Editing a minibinder against Brevibacillus head fiber protein

The target is the head fiber protein from Brevibacillus.

Target sequence: MGHQTKNYVTDNGNRTVIGGVLEIAGGGQIVKDGVPIELGGNASDITDSSITTSKLADGAITLAKFGADATKSLNGKLTAKKAAAQADSTATGVEGLVADFNELLAKLRAAGIMS

Starting binder sequence: SEFERLLRSLPPETRENLIRMRASAEAVEARLREVERRLAEVRRRVAEGASPEAEEQEAMLATLAENLRDAVSQLKRHEDKYIEVARREA

The two are predicted to dock like this:
């Protein structure tokens, strides 16, 4: 008791300190209350739904993190079509040109170019 | 500006219509500028040897930019004709 090694027990047996190496050889386990504790995680061990909102900092998910299918779907929603052809205006006055303009706007809205 | 001077020379209804035409063209131009900025960014990534996904995004943005440019061209041609006719009637 009181002899300093890198690995020791203190606090009247309540604390074990590993200041050196604790090696768990192949087939070894650490167990709590009869349940093995898994040592070391890797990305392949992530289970479905285990990544919750509280585990993600704001801004942690960037566009680069989206797979090909998700990226393609998002890009498709940003696409506007070519607008339907608009005939050249034959109007000779301002009232007729306003009517032709409103027709052009309708075509642009139908194409998703304008809202 | 010259545009503001033009507006003051026009009847109120004609002025309101021209303002609306200009605003419509400007809204599409703003969208086009944003698409062009994103397209330039994606093109740099493609030039750096980016993935097939980046190349696909480039193609989609290029098509969108082309469609927006066509729309801006149509809106501006119509605005120019409106100004021409409106000045003639003034």
């Amino acid at each position: 008791m009181g002899h300093q090694t890198k690995n020791y027990v203190t606090d009247n047996g309540n604390r074990t300190v590993i200041g050196g190496v604790l090696e768990i050889a192949g087939g070894g386990q650490i167990v709590k209350d009869g349940v093995p504790i898994e040592l070391g995680g890797n990305a392949s061990d992530i289970t479905d739904s285990s990544i919750t909102t509280s585990k993600l900092a704001d801004g942690a998910i960037t566009l680069a993190k989206f797979g090909a299918d998700a990226t393609k779907s998002l890009n498709g929603k940003l696409t506007a079509k070519k607008a339907a052809a608009q005939a050249d205006s034959t109007a000779t006055g301002v009232e007729g040109l306003v009517a032709d303009f409103n027709e052009l706007l309708a075509k642009l809205r139908a194409a998703g170019i304008m809202s | 500006s010259e545009f503001e001077r033009l507006l003051r020379s026009l009847p109120p209804e004609t002025r309101e219509n021209l303002i609306r035409m200009r605003a419509s063209a400007e809204a599409v131009e703003a969208r086009l500028r944003e698409v062009e900025r994103r397209l330039a960014e994606v093109r740099r990534r493609v030039a750096e040897g980016a993935s097939p996904e980046a190349e696909e995004q480039e193609a989609m943005l290029a098509t969108l930019a082309e469609n927006l440019r066509d729309a801006v061209s149509q809106l501006k041609r119509h605005e120019d004709k409106y100004i021409e006719v409106a000045r003639r009637e003034a």

All structures and binding effects here are computed rather than measured, so they may be mistaken.

Step 1. Binder R38 has no lasting contact with the target, while E89 rests against target V94. How would R38->E/E89->Q change the interaction?

Prediction: It likely wouldn't change it, so the starting sequence remains the working design. E38 also stays clear, and Q89 only grazes target T92, G93 and V94. The negative charge at position 89 seems dispensable.

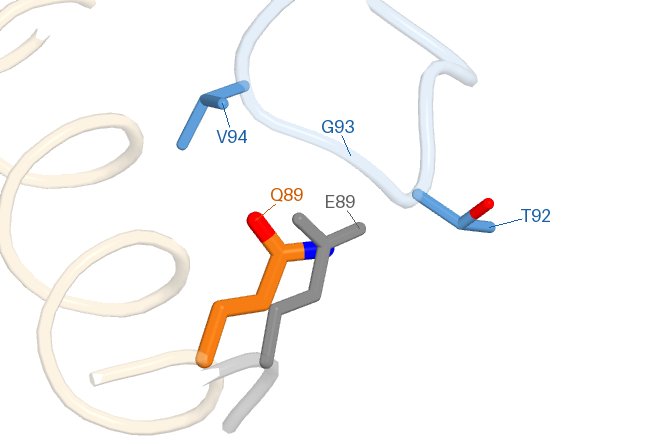
E89->Q beside target T92, G93 and V94, with the old side chain gray, the new one orange and target residues blue. Here and below, any dashes link polar atoms that lie close in one sampled model; the discussion ignores those that don't recur across predictions.

Step 2. Binder L68 lies against target I113, and Y82 covers target V94, L97 and V98. Is L68->S/Y82->F enhancing, neutral or detrimental for affinity?

Prediction: Strongly detrimental, and the edits are dropped. The variant cannot be placed reliably on the target. Serine removes hydrophobic bulk and phenylalanine removes a hydroxyl, but this step cannot separate their effects.

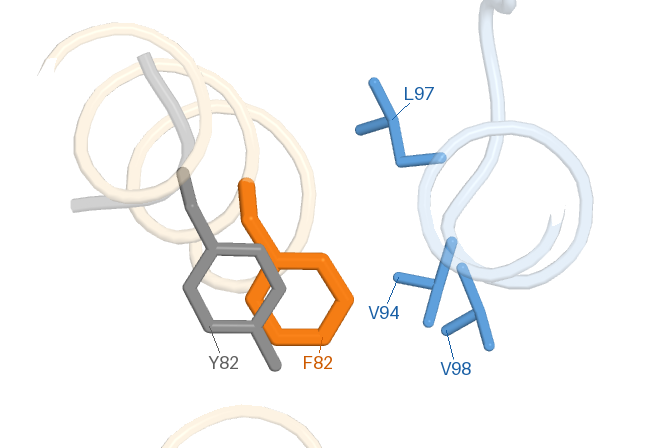
Y82->F beside target V94, L97 and V98.

Step 3. Binder R38 sits outside the interface, and L68 meets target I113. Should R38->K/L68->S strengthen or weaken binding?

Prediction: It should weaken it greatly, so the working design stands. Again no trustworthy bound arrangement emerges. L68->S is common to both setbacks and its partner here is conservative, which suggests that target I113 needs a sizeable nonpolar neighbor.

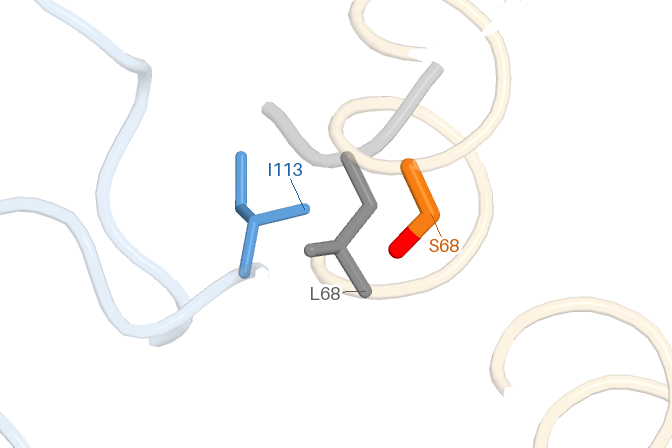
L68->S beside target I113.

Step 4. Binder M21 touches target V98 and F101, and L64 touches target A80. With M21->K/L64->F, would the binder hold on more firmly?

Prediction: No, far less firmly, and neither edit is kept. The complex is too uncertain for its contacts to be read. Lysine may bring charge into a hydrophobic patch, phenylalanine may crowd the target loop, or both.

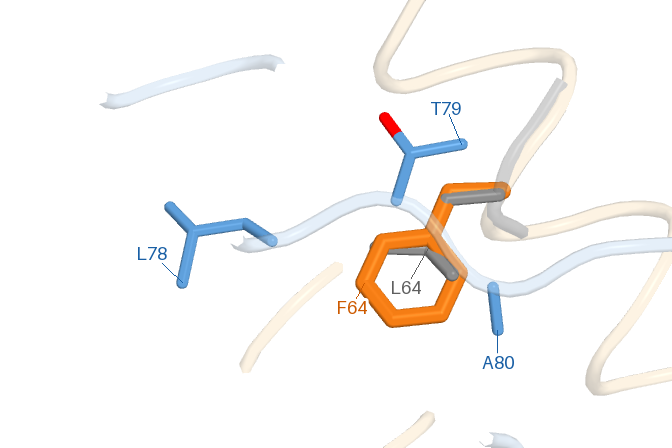
L64->F, overlaid on the earlier design's pose, beside target L78, T79 and A80.

Step 5. Binder R20 leans on target F101 and hydrogen-bonds to target N102, while Q74 meets target L104. Would R20->Q/Q74->V bind any differently from the working design?

Prediction: Yes, more weakly, so the pair is set aside. Q20 still meets F101 and V74 still meets L104, but the bond to N102 is gone. Glutamine's shorter reach is a plausible cause, though valine's poorer fit to a helix could contribute.

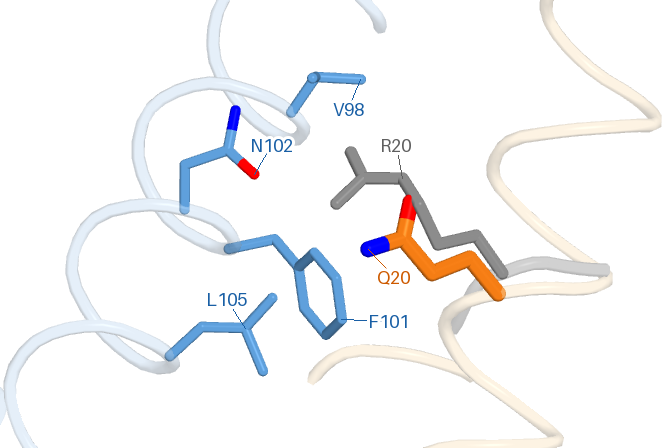
R20->Q beside target V98, F101, N102 and L105.

Step 6. Binder R20 engages target F101 and N102, and V85 sits against target G93 and L97. Put plainly, does R20->S/V85->Y help or harm binding?

Prediction: It harms it badly and is discarded. Y85 contacts target T92, G93 and L97 and hydrogen-bonds to the backbone of target A91, but S20 falls short of the target. Binder N67 also loses target K81, and binder D70 its salt bridge to target K82. Shortening R20 is again suspect, although the bulky tyrosine may shift the binder.

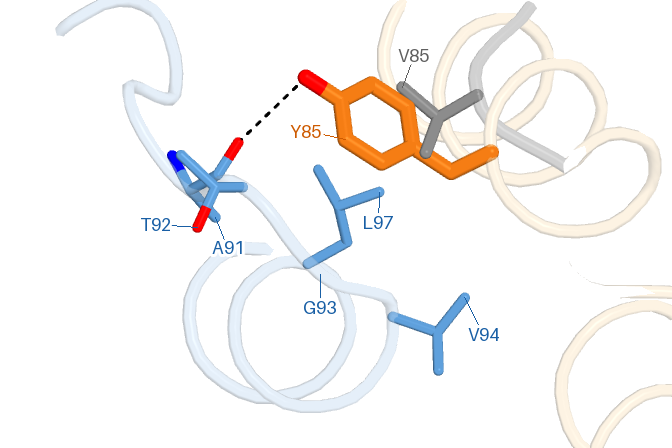
V85->Y beside target A91, T92, G93, V94 and L97.

Step 7. Binder A71 nestles against target L108 and I113, and Y82 spans target V94, L97 and V98. How would A71->G/Y82->L change the interaction?

Prediction: It would weaken it sharply, so the working design stays. G71 only skims L108, and L82 keeps V94 and L97 but misses V98. Binder R20 comes off target F101, although binder H78 gains a hydrogen bond to that residue's backbone and V85 reaches target V94. Both edits remove nonpolar surface, and glycine may also loosen the helix.

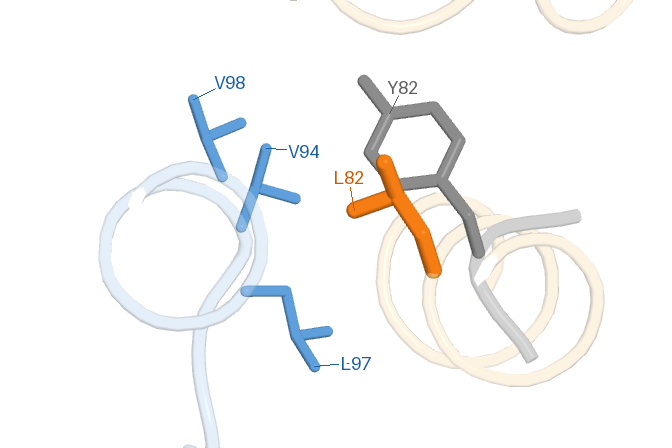
Y82->L beside target V94, L97 and V98.

Step 8. Binder N17 touches target V98, and Q74 touches target L104. Is N17->D/Q74->D enhancing, neutral or detrimental for affinity?

Prediction: Neutral, and it is not carried forward. Each aspartate keeps its predecessor's contact, perhaps because these sites are open enough for a charge to stay hydrated. This tolerance at position 74 lends some support to blaming R20->Q in step 5.

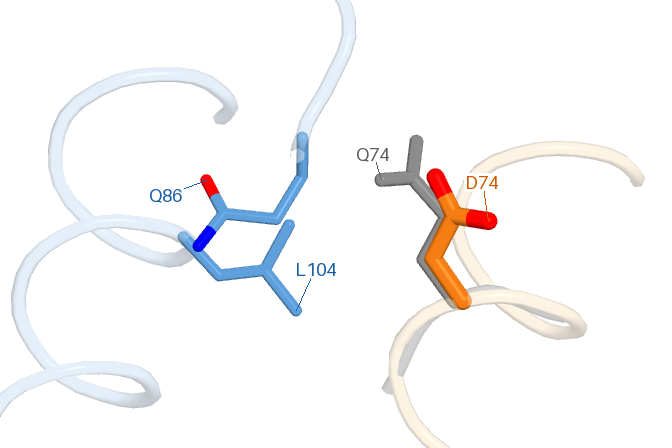
Q74->D beside target Q86 and L104.

Step 9. Binder Q57 has no regular target partner, while M60 rests on target N75. Should Q57->E/M60->A strengthen or weaken binding?

Prediction: Neither; it should stay about the same, and the working design is unchanged. E57 remains free, and A60 merely brushes target T79. The methionine's contact with N75 appears to be worth little.

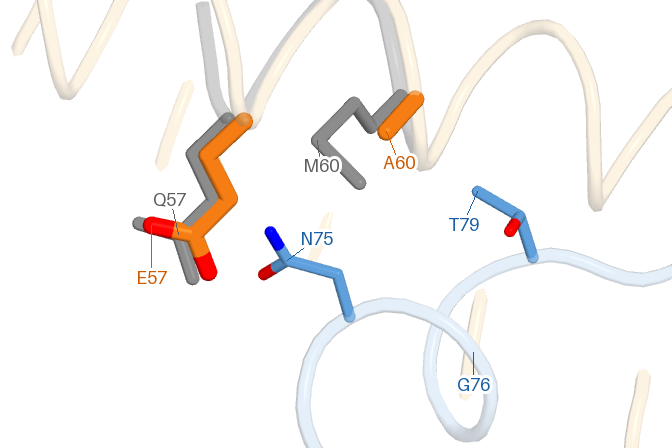
M60->A and Q57->E with target N75, G76 and T79.

Step 10. Binder S24 lightly brushes target F101, L105 and M114, and L64 rests on A80 in a target loop. With S24->A/L64->S, would the binder hold on more firmly?

Prediction: Yes, more firmly, and this becomes the working design. A24 settles against F101 and M114. S64 hydrogen-bonds to the backbone of target L78 and A80 and contacts T79 between them. Binder L68 gains target A80, while the salt bridge from binder D70 to target K82 is lost. Alanine plausibly suits the hydrophobic patch and serine the exposed loop backbone, but their contributions cannot be separated.

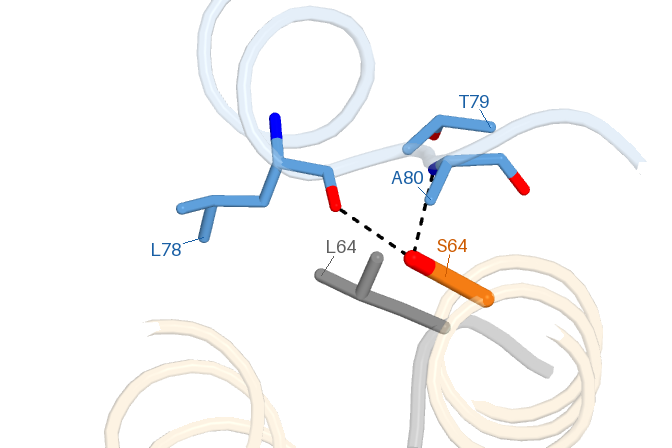
L64->S beside target L78, T79 and A80.

Step 11. Binder T63 and K76 lie in the third helix without consistently touching the target. Would T63->E/K76->R bind any differently from the working design?

Prediction: No, essentially no differently, and the edits are left behind. Neither new side chain engages the target, which probably explains the indifference.

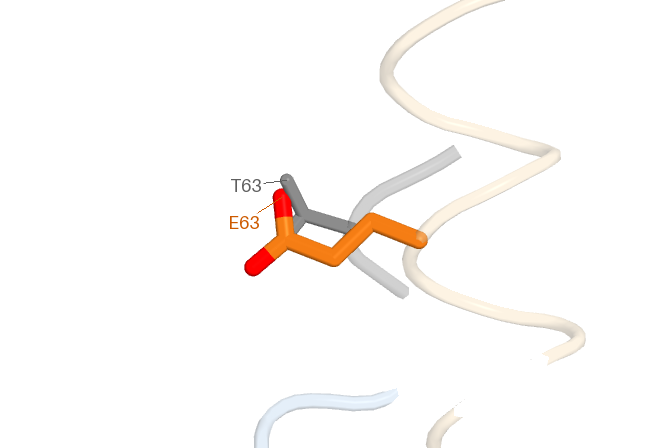
T63->E, with no target residue near enough to draw.

Step 12. Binder V46 is away from the interface, and Y82 lies across target V94, L97 and V98. Put plainly, does V46->I/Y82->F help or harm binding?

Prediction: It helps, and both edits join the working design. F82 keeps the same partners, I46 stays off the target, and binder R77 gains a salt bridge to target D88. A ring without a hydroxyl may suit this nonpolar patch better, though I46 could act indirectly. The result also points to L68->S as the problem in step 2.

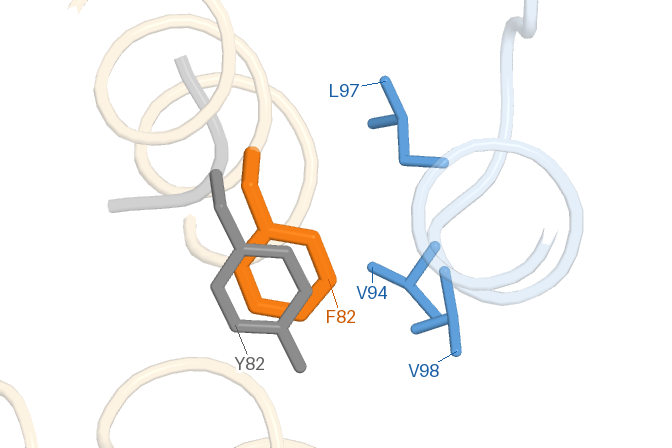
Y82->F with target V94, L97 and V98.

Step 13. Binder R31 hydrogen-bonds to the backbone of target L78, G112 and I113. Binder S64 contacts target T79 and A80, bonding to the latter's backbone. How would R31->L/S64->M change the interaction?

Prediction: It would weaken it, so both edits are dropped. L31 only grazes L78 and I113, and M64 lies along L78, T79 and A80. Neither side chain can donate a hydrogen bond, and nonpolar contact apparently fails to replace the lost bonds.

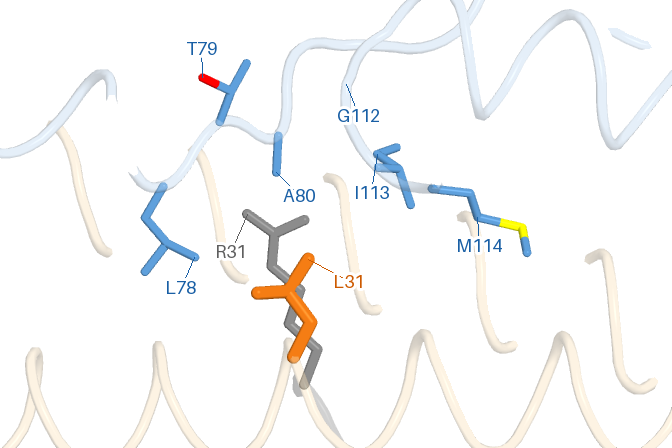
R31->L beside target L78, T79, A80, G112, I113 and M114.

Step 14. Binder S64 holds the target loop at T79 and A80, and F82 covers target V94, L97 and V98. Is S64->P/F82->L enhancing, neutral or detrimental for affinity?

Prediction: Severely detrimental, and the working design stands. P64 retains only T79, and L82 again misses V98. Binder A24 loses target F101, R77 its salt bridge to target D88, and H78 its bond to the backbone of target L97. Proline probably distorts the helix, while leucine seems to lack the ring's reach.

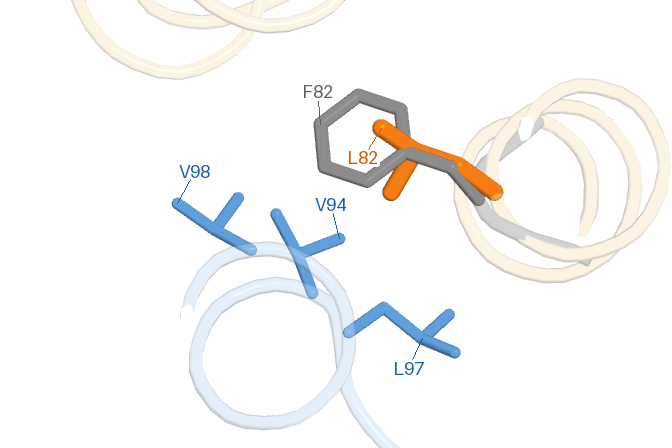
F82->L beside target V94, L97 and V98.

Step 15. Binder V72 makes no sustained target contact, while E89 now both touches target V94 and hydrogen-bonds to its backbone. Should V72->A/E89->L strengthen or weaken binding?

Prediction: It should strengthen it, and the pair enters the working design. A72 stays off the target and L89 scarcely reaches V94, so the contacts do not explain the gain.

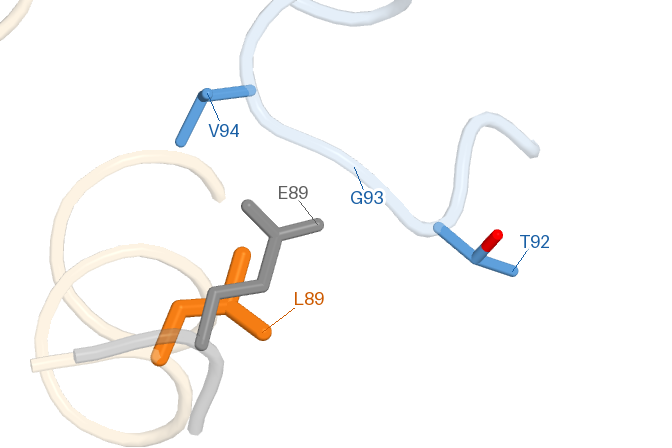
E89->L beside target T92, G93 and V94.

Step 16. Binder E34 has no settled target partner, and R45 just brushes target L63. With E34->Y/R45->E, would the binder hold on more firmly?

Prediction: No, about as firmly as before, so neither edit is kept. Y34 reaches target L78, and E45 sits clear of the target. These peripheral changes may be minor or may cancel out.

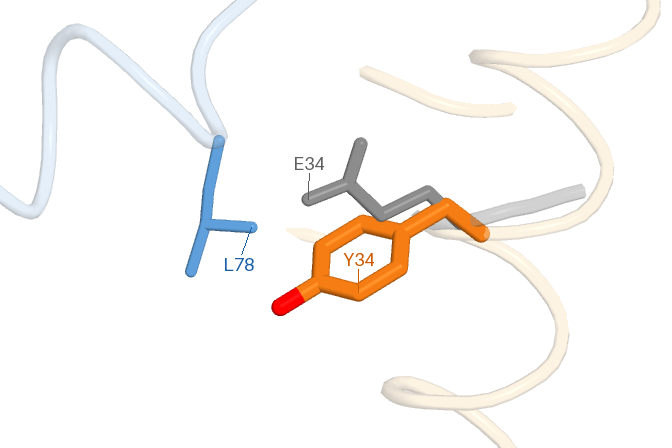
E34->Y beside target L78.

Step 17. Binder T14 skims target V94, and M21 lies against target V98 and F101. Would T14->Q/M21->I bind any differently from the working design?

Prediction: No, essentially no differently, and the edits are not adopted. Q14 makes fuller contact with V94, while I21 keeps only F101. Binder M60 loses target N75, and F82 loses target V98. Gains and losses may balance, and position 21 seems to accept another hydrophobic residue.

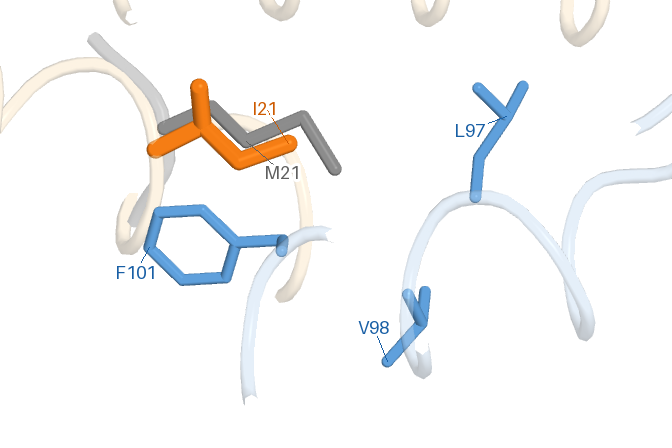
M21->I beside target L97, V98 and F101.

Step 18. Binder A71 fits against target L108 and I113, and A86 grazes target V94. Put plainly, does A71->L/A86->G help or harm binding?

Prediction: It harms it greatly and is discarded. L71 keeps its partners and adds target A83, while G86 loses touch. Binder M21 comes off target V98, and V28 off target I113 and M114. The larger leucine may wedge the binder's second helix away from the target, and glycine may destabilize the third.

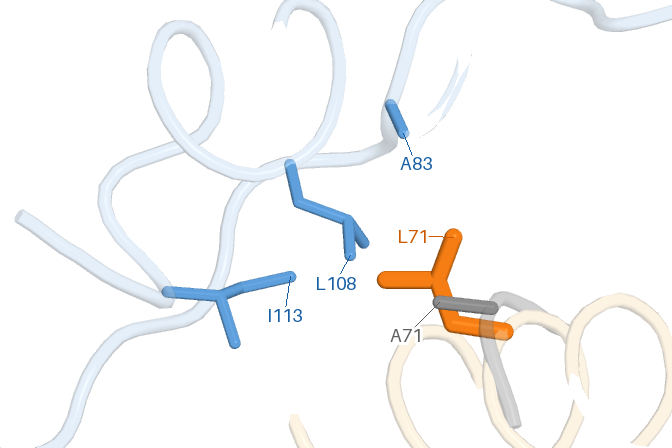
A71->L beside target A83, L108 and I113.

Step 19. Binder M60 touches target N75, and L75 sits among target F101, L104 and L108. How would M60->V/L75->W change the interaction?

Prediction: It would weaken it sharply, so the working design is retained. V60 only brushes target T79, while W75 adds target L105 to the old partners. Binder D70 regains its salt bridge to target K82, and H78 contacts and hydrogen-bonds to target Q86. However, binder M21, S64 and A71 lose their packing against target V98, A80 and L108, respectively. Since shortening M60 is tolerated in step 9, an oversized tryptophan is the likelier cause.

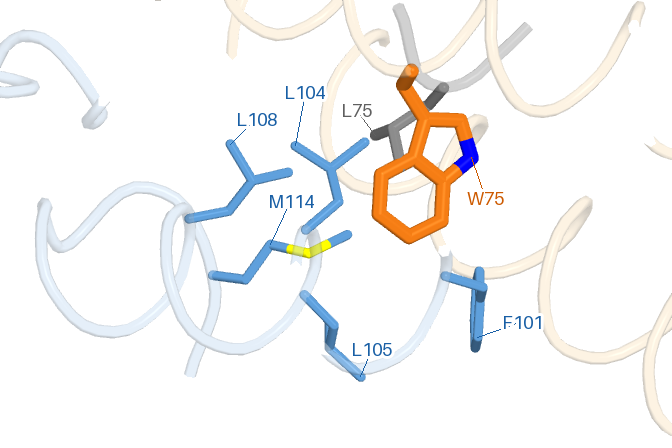
L75->W beside target F101, L104, L105, L108 and M114.

The best design overall comes from step 15 and is predicted to bind far better than the start. It carries S24->A/V46->I/L64->S/V72->A/Y82->F/E89->L.

Final binder sequence: SEFERLLRSLPPETRENLIRMRAAAEAVEARLREVERRLAEVRRRIAEGASPEAEEQEAMLATSAENLRDAASQLKRHEDKFIEVARRLA

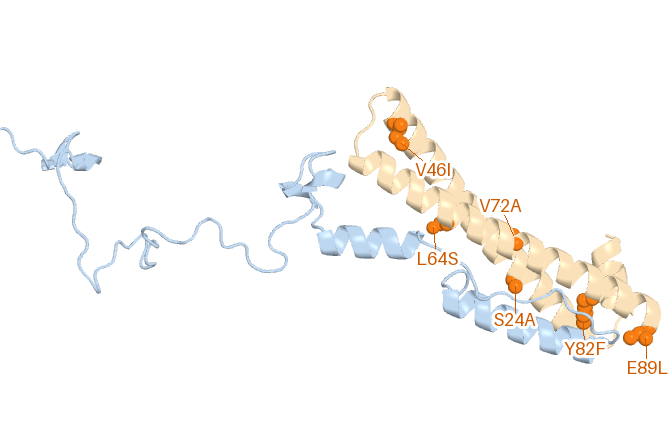
The final complex, with the target pale blue, the binder pale orange and side chains that differ from the start as orange spheres.

The predictions favor a binder that fits closely over the target's hydrophobic stretch from V94 to M114. That means an aromatic ring at binder position 82, leucines at 68 and 75, nonpolar side chains at 21, 28 and 85, and small alanines at 24 and 71. Because the edits come in pairs, these individual preferences are inferences.

Around that core, the predictions favor hydrogen-bond donors of suitable length: binder R20 for target N102, and R31 and S64 for exposed target backbone. Binder N67 and H78 add backbone bonds in the modelled complex, and R77 pairs with target D88, though none of these is tested by an edit. Binder positions 17, 60, 74 and 89 look more forgiving.

The predictions argue against shortening binder R20, making 68 small and polar, putting charge at 21, replacing the ring at 82 with leucine, or trading the donors at 31 and 64 for hydrophobic residues. They also disfavor glycine or proline in the third helix, and extra bulk at 71 or 75, where a local gain in contact comes with losses elsewhere along the interface.